Varying a nanobody against a Polaromonas ankyrin repeat protein

The nanobody covered a stretch of helices and loops on an ankyrin repeat domain-containing protein from Polaromonas sp. This surface mixes aromatic and aliphatic side chains with polar and charged ones. All structures and outcomes here were computed, and none rests on a binding measurement.

Target sequence: MDRAFNADSLPIVRALLASGANVNACDSNNDQLIHSVASFGDVELLTSVIAAGGNVNASNNYRVQPIQLAALWGKTAMLQALIAAGADIHTLALSGKQPIHNAAKSKSAEALKILIGAGSNVNAKDDDGRRPLDFALQSGTSEMVAVLRAAGAVTGAN

Starting nanobody sequence: QVQLVESGGGLVQAGGSLRLSCAASGLPSNINIRGWFRQAPGKEREFVAAIDSLGFTAYADSVKGRFTISRDNSKNTQYLQMNSLKPEDTAVYYCAAGPSYSYPYDEDYAYWGQGTQVTVSS

Structure prediction before any mutation:
């Protein structure tokens, strides 16, 4: 069937969940429904996916988990919901980045505060030796830099 | 060789509608996120909309409710339906494509079209 996809996926996803579709089906990158929900969905949909058997810690081919995507997109309500559902705040992607590195790229100081409050290591190094503060200084806001420094963050050079 | 080619731009009156298309060819298999960005004269390029491989969408607040992103995977084409256009929507519109972990920020998209002009007159 030749067809253009509609722009809004949420009604389609809710219909698939109601029909009993496999919530753990994945694409060529091993991205599952829960990765898309963490990036672009809402907390109500996350709850439904988890109730249907979705894995809050599912890893794609890049070892990226839903919590890293919520952190990267600065989705603070989603980030809190994933943490409450048992997401691993210390999980490592293939680059050695943890969710706090993703939050430091997100331009959301609130995402950083959530992860710091949950116990993230503000001085975690990725595989290139970069720390969350290095990302915030490169492309973040002055509020993000202040939040990290108040929590004891230092640059990778120090 | 990767190519993204926008079409469908033009002049339209305020309140009108326009549909942009972006035909893609040669994209690697790990490129699953499609996006639209725009740049008005004298301004930085800004995010407009994104769609992932499952059809989930995100929109900038300034266009939410008026613009609709879609994709046709059988044609490797993405679309931007722009309704209720305002003069402030006047910009060059760029389609973009990136990995499944792509950000709403332009520096993380790997492939870009050359842009198509949209002009909204009052």
């Amino acid at each position: 069937m030749d067809r253009a996809f509609n722009a809004d996926s949420l009604p389609i996803v809710r219909a698939l969940l109601a029909s009993g579709a496999n919530v753990n089906a994945c694409d060529s990158n091993n991205d599952q429904l829960i990765h898309s929900v963490a990036s672009f969905g809402d907390v109500e949909l996350l709850t439904s996916v988890i109730a249907a058997g979705g894995n809050v810690n599912a890893s794609n081919n890049y070892r990226v988990q839903p919590i890293q995507l919520a952190a990267l997109w600065g989705k603070t309500a989603m980030l809190q919901a994933l943490i409450a559902a048992g997401a691993d705040i210390h999980t490592l992607a293939l680059s050695g980045k943890q969710p706090i590195h993703n939050a430091a790229k997100s331009k959301s100081a609130e995402a950083l505060k959530i992860l710091i409050g949950a116990g993230s290591n503000v001085n975690a190094k990725d595989d290139d030796g970069r720390r969350p503060l290095d990302f915030a200084l490169q492309s973040g806001t002055s509020e993000m830099v202040a939040v990290l420094r108040a929590a004891g963050a230092v640059t990778g050079a120090n | 060789q990767v190519q993204l080619v926008e079409s469908g731009g033009g002049l339209v009156q305020a309140g009108g509608s326009l549909r942009l298309s972006c035909a893609a060819s040669g994209l690697p298999s790990n490129i699953n996120i499609r996006g639209w960005f725009r740049q008005a004269p004298g301004k930085e390029r800004e995010f407009v909309a994104a769609i992932d491989s499952l059809g989930f969408t995100a929109y900038a607040d300034s266009v939410k409710g008026r613009f609709t992103i879609s994709r046709d995977n059988s044609k490797n084409t993405q679309y931007l339906q722009m309704n209720s256009l305002k003069p402030e929507d006047t910009a060059v519109y760029y389609c973009a494509a990136g990995p499944s972990y792509s950000y709403p920020y332009d520096e993380d998209y790997a492939y870009w079209g050359q842009g198509t002009q949209v002009t909204v007159s009052s």

Residues are numbered sequentially along each chain, without an antibody numbering scheme. At the start, the binder's CDR1 touched target F40 and Y62, CDR2 lay against the helices carrying target S9, S36 and F40, and CDR3 reached target W73 and K105 to K107. Each variant was made from the current lead, the best design so far, and compared with it. Swaps always refer to binder residues.

The first variant, N32→Y/I51→D, was predicted to be severely damaging. N32 in CDR1 had grazed target D27 and N29, and I51 in CDR2 had grazed target N6. The variant could not be placed reliably on the target, so its contacts offered no explanation. A bulky ring at 32 or a charge replacing hydrophobic I51 may have been responsible.

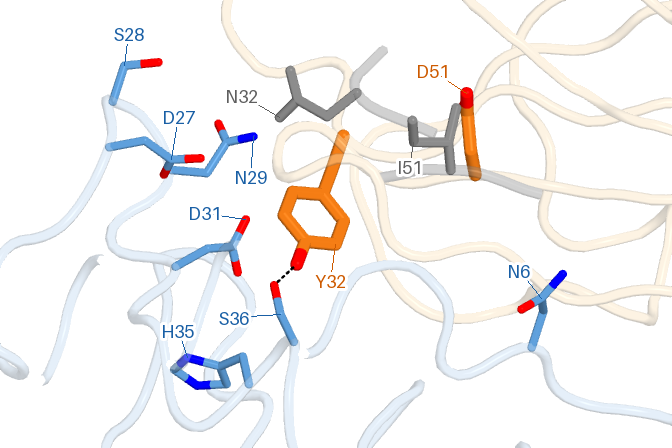
N32→Y/I51→D near target N6, D27 and N29, with old side chains gray, new ones orange and target residues blue. Each close-up shows one of several predicted models, with close polar atoms joined by dashes; the text follows the consensus of the predictions, so the two can differ.

With D52→N/T57→K in CDR2, predicted binding was stronger, and this became the current lead. N52 kept the aspartate's hydrogen bond to target S36 and its packing against F40. T57 had rested on target A7, whereas K57 brushed F5, N6, D8, S9 and F40. Removing a negative charge and adding a positive one may suit a surface bearing D8, although no salt bridge appeared and neither swap could be credited alone.

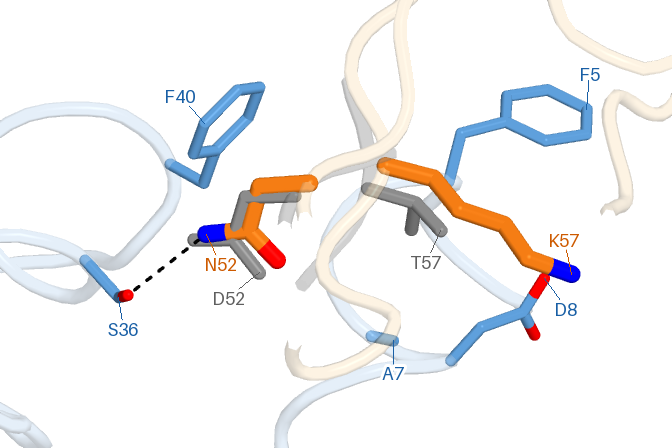
D52→N/T57→K beside target F5, A7, D8, S36 and F40.

G55→R/Y103→F was predicted to weaken binding. In CDR2, arginine only skimmed target S9, as glycine had. In CDR3, F103 kept the tyrosine's contact with target W73 and added S39. These contacts did not explain the loss, though replacing glycine can strain a tight turn.

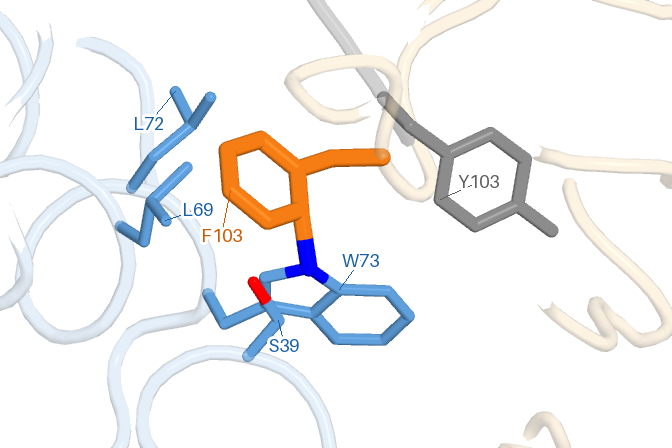
Y103→F with target S39, L69, L72 and W73.

The predicted effect of I33→V/P104→G was strongly negative. I33 in CDR1 had packed against target F40, and the shorter valine made no lasting contact. Position 104 in CDR3 stayed at the edge of target W73. Lost hydrophobic packing and a looser loop could both have contributed.

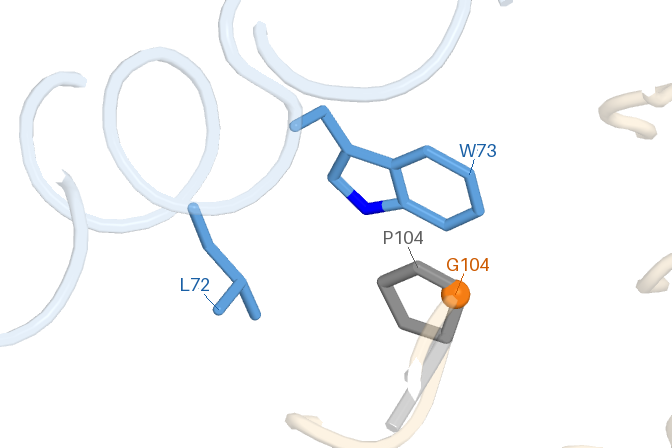
P104→G near target L72 and W73.

Predicted binding was reduced by K57→T/S102→G. Threonine retained faint contacts with target F5, N6 and F40 but lost those with D8 and S9. In CDR3, a light touch on target L72 gave way to one on W73. The result fit a useful role for K57, but the added glycine could equally have been the cause.

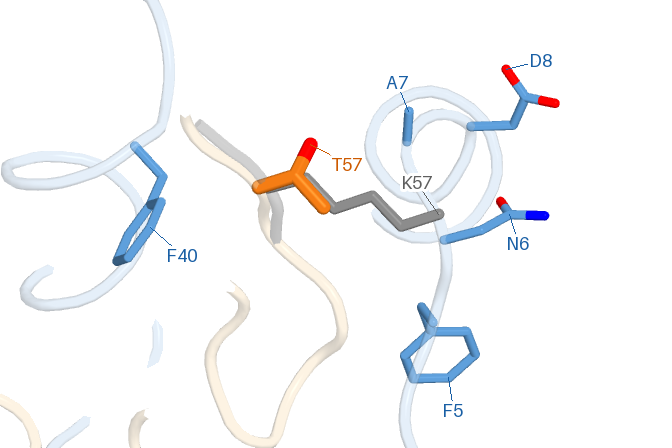
K57→T beside target F5, N6, D8 and F40.

Y101→F/P104→E in CDR3 was predicted to be highly damaging. Y101 had packed on target Y62, V64 and L94, while F101 kept the first two and exchanged L94 for D31 and L69. E104 pressed against target W73, and the binder's F56 and Y105 lost contact with target L45 and S106, respectively. A carboxylate is a poor partner for an aromatic face, which may account for part of the loss.

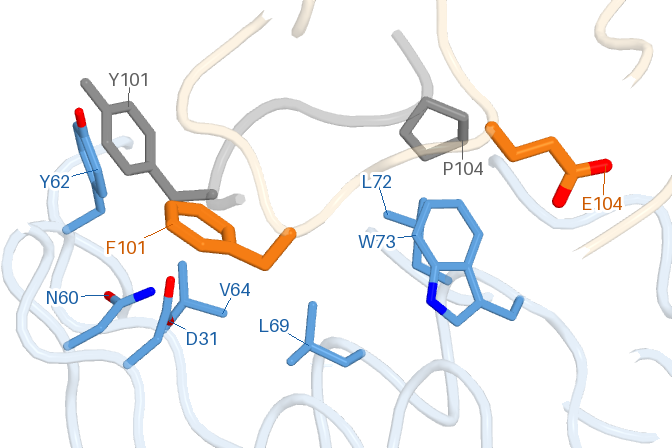
Y101→F/P104→E with target Y62, V64, L69 and W73, the old binder overlaid on the new pose.

For P104→G alone, predicted binding was weaker. Glycine formed a backbone hydrogen bond to target R3, but the binder's I33 came away from target F40 and its F56 from target L45. Since proline had scarcely touched target W73, its value probably lay in shaping CDR3. The larger loss with I33→V included suggested that valine had carried its own cost.

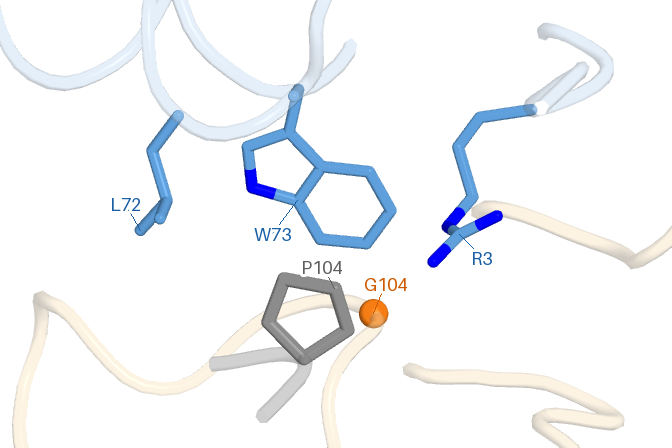
P104→G with target R3, L72 and W73.

Y103→F by itself was predicted to weaken binding. The ring still lay on target W73 without its hydroxyl. Elsewhere, binder N32 gained a hydrogen bond to target D27 and binder F56 lost target L45. The local contacts gave no clear reason for the outcome.

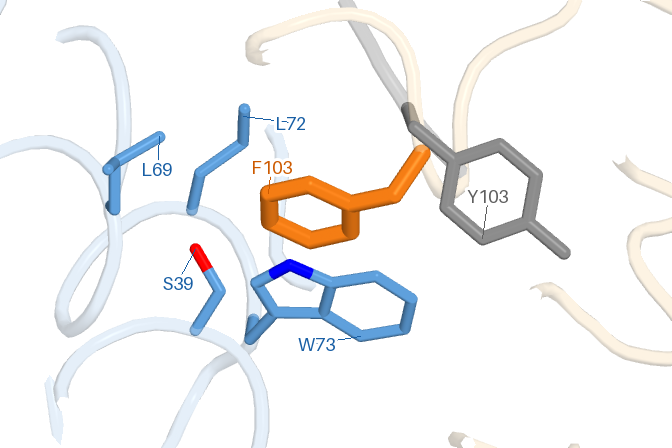
Y103→F beside target L72 and W73.

N32→S/Y59→P had a negative predicted effect. In the current lead, N32 hydrogen-bonded to target D31, whereas serine only grazed N29. Position 59 in CDR2 had no persistent target contact with either residue, although proline might have distorted the backbone there.

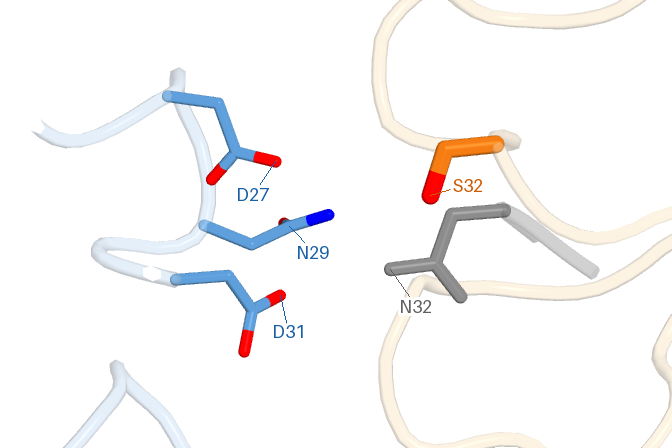
N32→S near target D27, N29 and D31.

S100→M in CDR3 reduced predicted binding. Serine had lightly touched target D31, N60, L69 and L72, and methionine packed against D31 and L69. Several contacts formed elsewhere, while binder F56 lost target L45. Closer packing at 100 was evidently not enough in this setting.

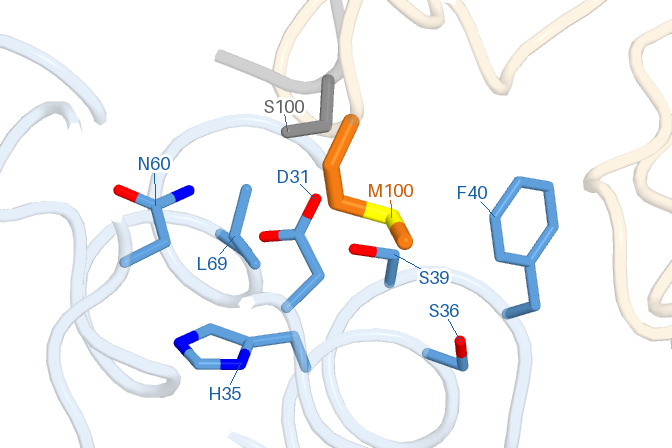
S100→M among target D31, H35, S36 and L69.

The combination S100→M/Y103→F was predicted to be advantageous and became the current lead. M100 now lay against target H35, S36 and L69, while F103 kept its packing on target W73 and added a backbone hydrogen bond to it. Each swap had been unfavorable alone, so the gain belonged to the pair. Together they may have let CDR3 settle into a position that neither allowed separately.

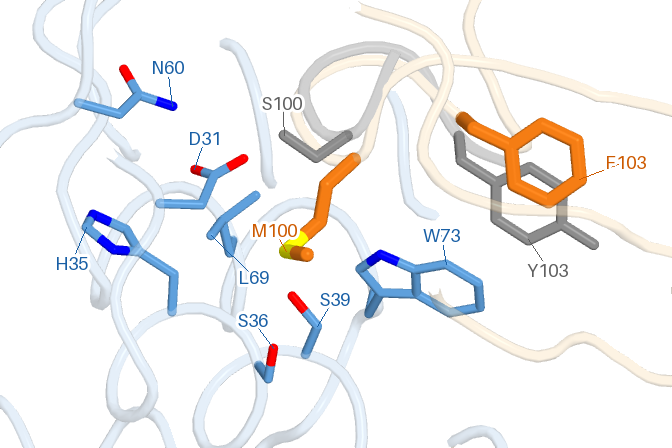
S100→M/Y103→F with target H35, S36, L69 and W73.

Predicted binding was essentially unchanged by N52→D/Y105→F, and the current lead was retained. D52 made the same contacts as asparagine with target S36 and F40. Y105 in CDR3 had packed on target L72, S106 and K107, while F105 lay on L72 and W73, and binder F103 lost its packing on that tryptophan. Unless the swaps offset each other, the charge at 52 mattered little.

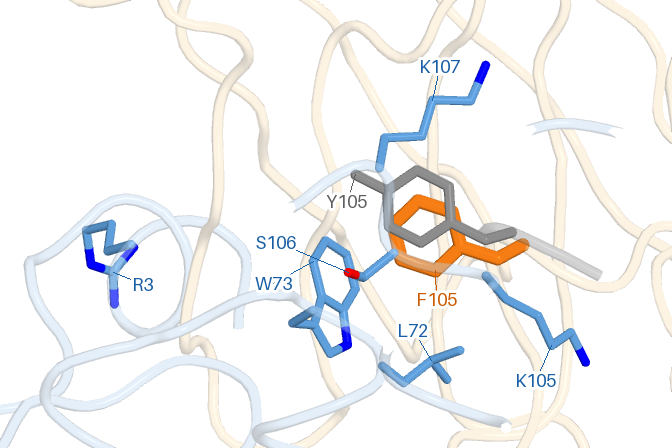
Y105→F near target L72, W73, S106 and K107.

N32→S on its own was predicted to be damaging. The hydrogen bond to target D31 disappeared, and serine found no stable replacement. The longer asparagine probably reaches this carboxylate where serine cannot.

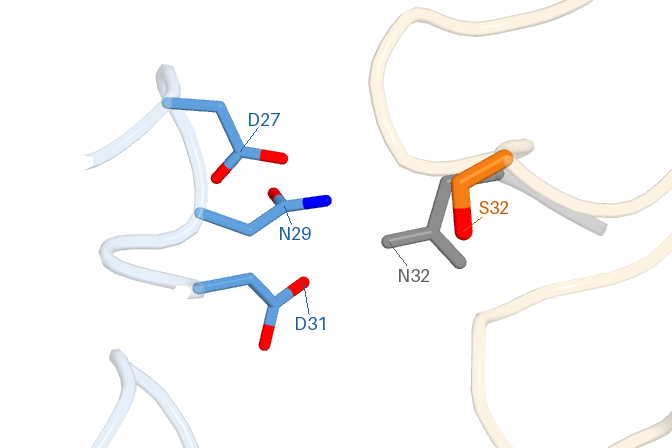
N32→S with target D27, N29 and D31.

With Y109→E in CDR3, predicted binding was improved, making this the current lead. Neither residue held any steady contact with the target. However, binder F56 gained packing on target I12, and binder P104 on target L72. The benefit was presumably indirect, perhaps through loop shape or overall charge.

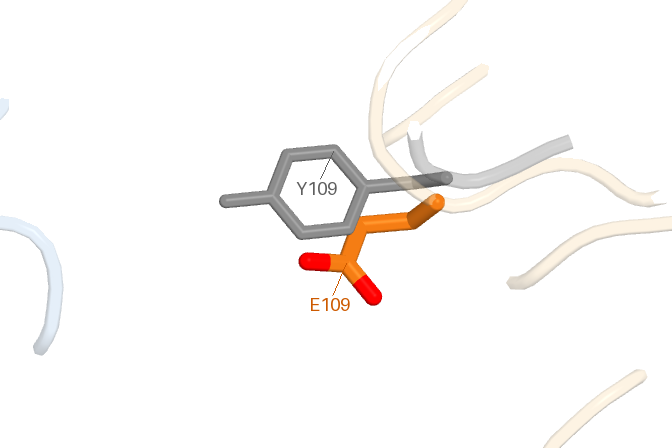
Y109→E, with no target residue close enough to be drawn.

I51→V/F103→I gave weaker predicted binding. Both residues at 51 only brushed target F40, and I103 preserved the packing and backbone hydrogen bond with target W73. The contacts therefore left the loss unexplained. A branched side chain may fit tryptophan less well than a flat ring, or valine may support CDR2 less well.

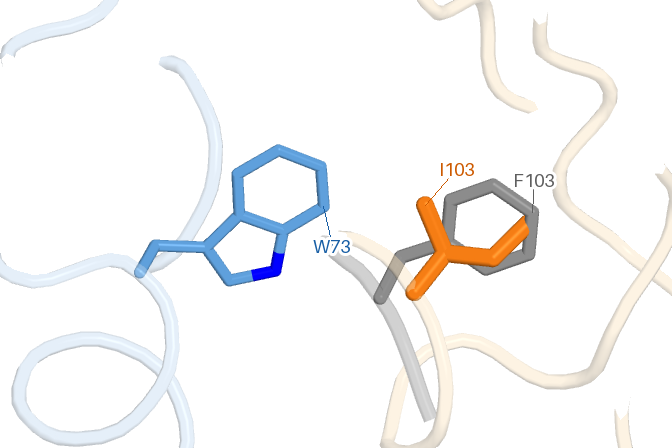
F103→I against target W73.

P104→R/Y105→D was predicted to weaken binding. Proline had packed on target L72 and W73, while arginine lay on L72 and K105, close to the like charge of K107. D105 gave up all the tyrosine's packing on target K105, S106 and K107. Binder E107 gained salt bridges to target K97 and R130, but binder A58 and F103 lost their packing and hydrogen bond, respectively, with target W73. The new salt bridges apparently could not make up for these changes.

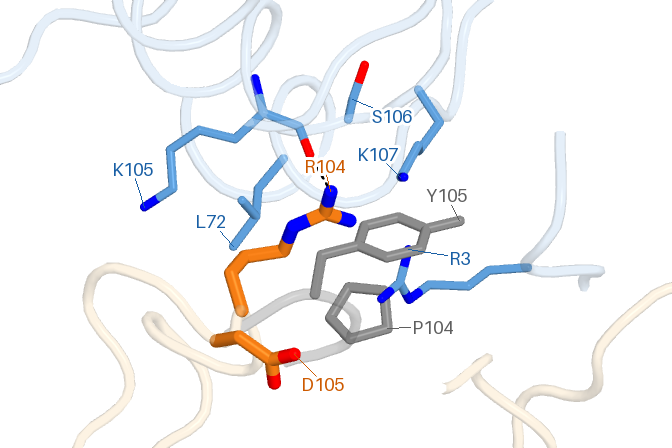
P104→R/Y105→D near target L72, K105, S106 and K107, the old binder overlaid on the new pose.

The best design carried D52→N/T57→K/S100→M/Y103→F/Y109→E. Its predicted binding was much stronger than that of the starting nanobody, and its interface was modelled with confidence.

Final nanobody sequence: QVQLVESGGGLVQAGGSLRLSCAASGLPSNINIRGWFRQAPGKEREFVAAINSLGFKAYADSVKGRFTISRDNSKNTQYLQMNSLKPEDTAVYYCAAGPMYSFPYDEDEAYWGQGTQVTVSS

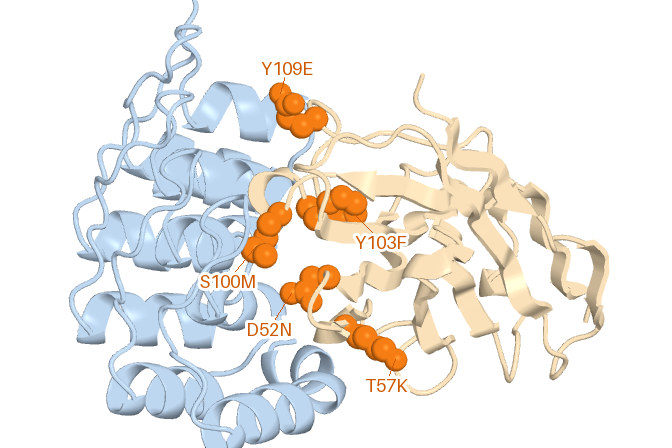
The whole final complex, with the target pale blue, the binder pale orange and side chains that differ from the start shown as orange spheres.

For this target, the predictions favor hydrophobic cover of F40 and W73. Binder I33, A50, F56 and A58 packed on the first, and binder F47, A58, F103 and P104 on the second. F56, which was never varied, also spanned target S9, I12, V13, L33 and S36. In CDR3, the favored pattern was methionine at 100 paired with phenylalanine at 103, proline at 104, and aromatic rings at 101, against target Y62 and V64, and at 105, against target K105 to K107.

Around this core, the models favor asparagine at binder position 32 for target D31, and asparagine or possibly aspartate at 52 for target S36. Binder E44 and D106 supplied salt bridges to target K107 and K105. Glutamate at 109 helped without a steady contact, and lysine at 57 may have contributed. The predictions argue against shortening binder N32 or I33, replacing P104 with glycine or a charged residue, and introducing either M100 or F103 without the other.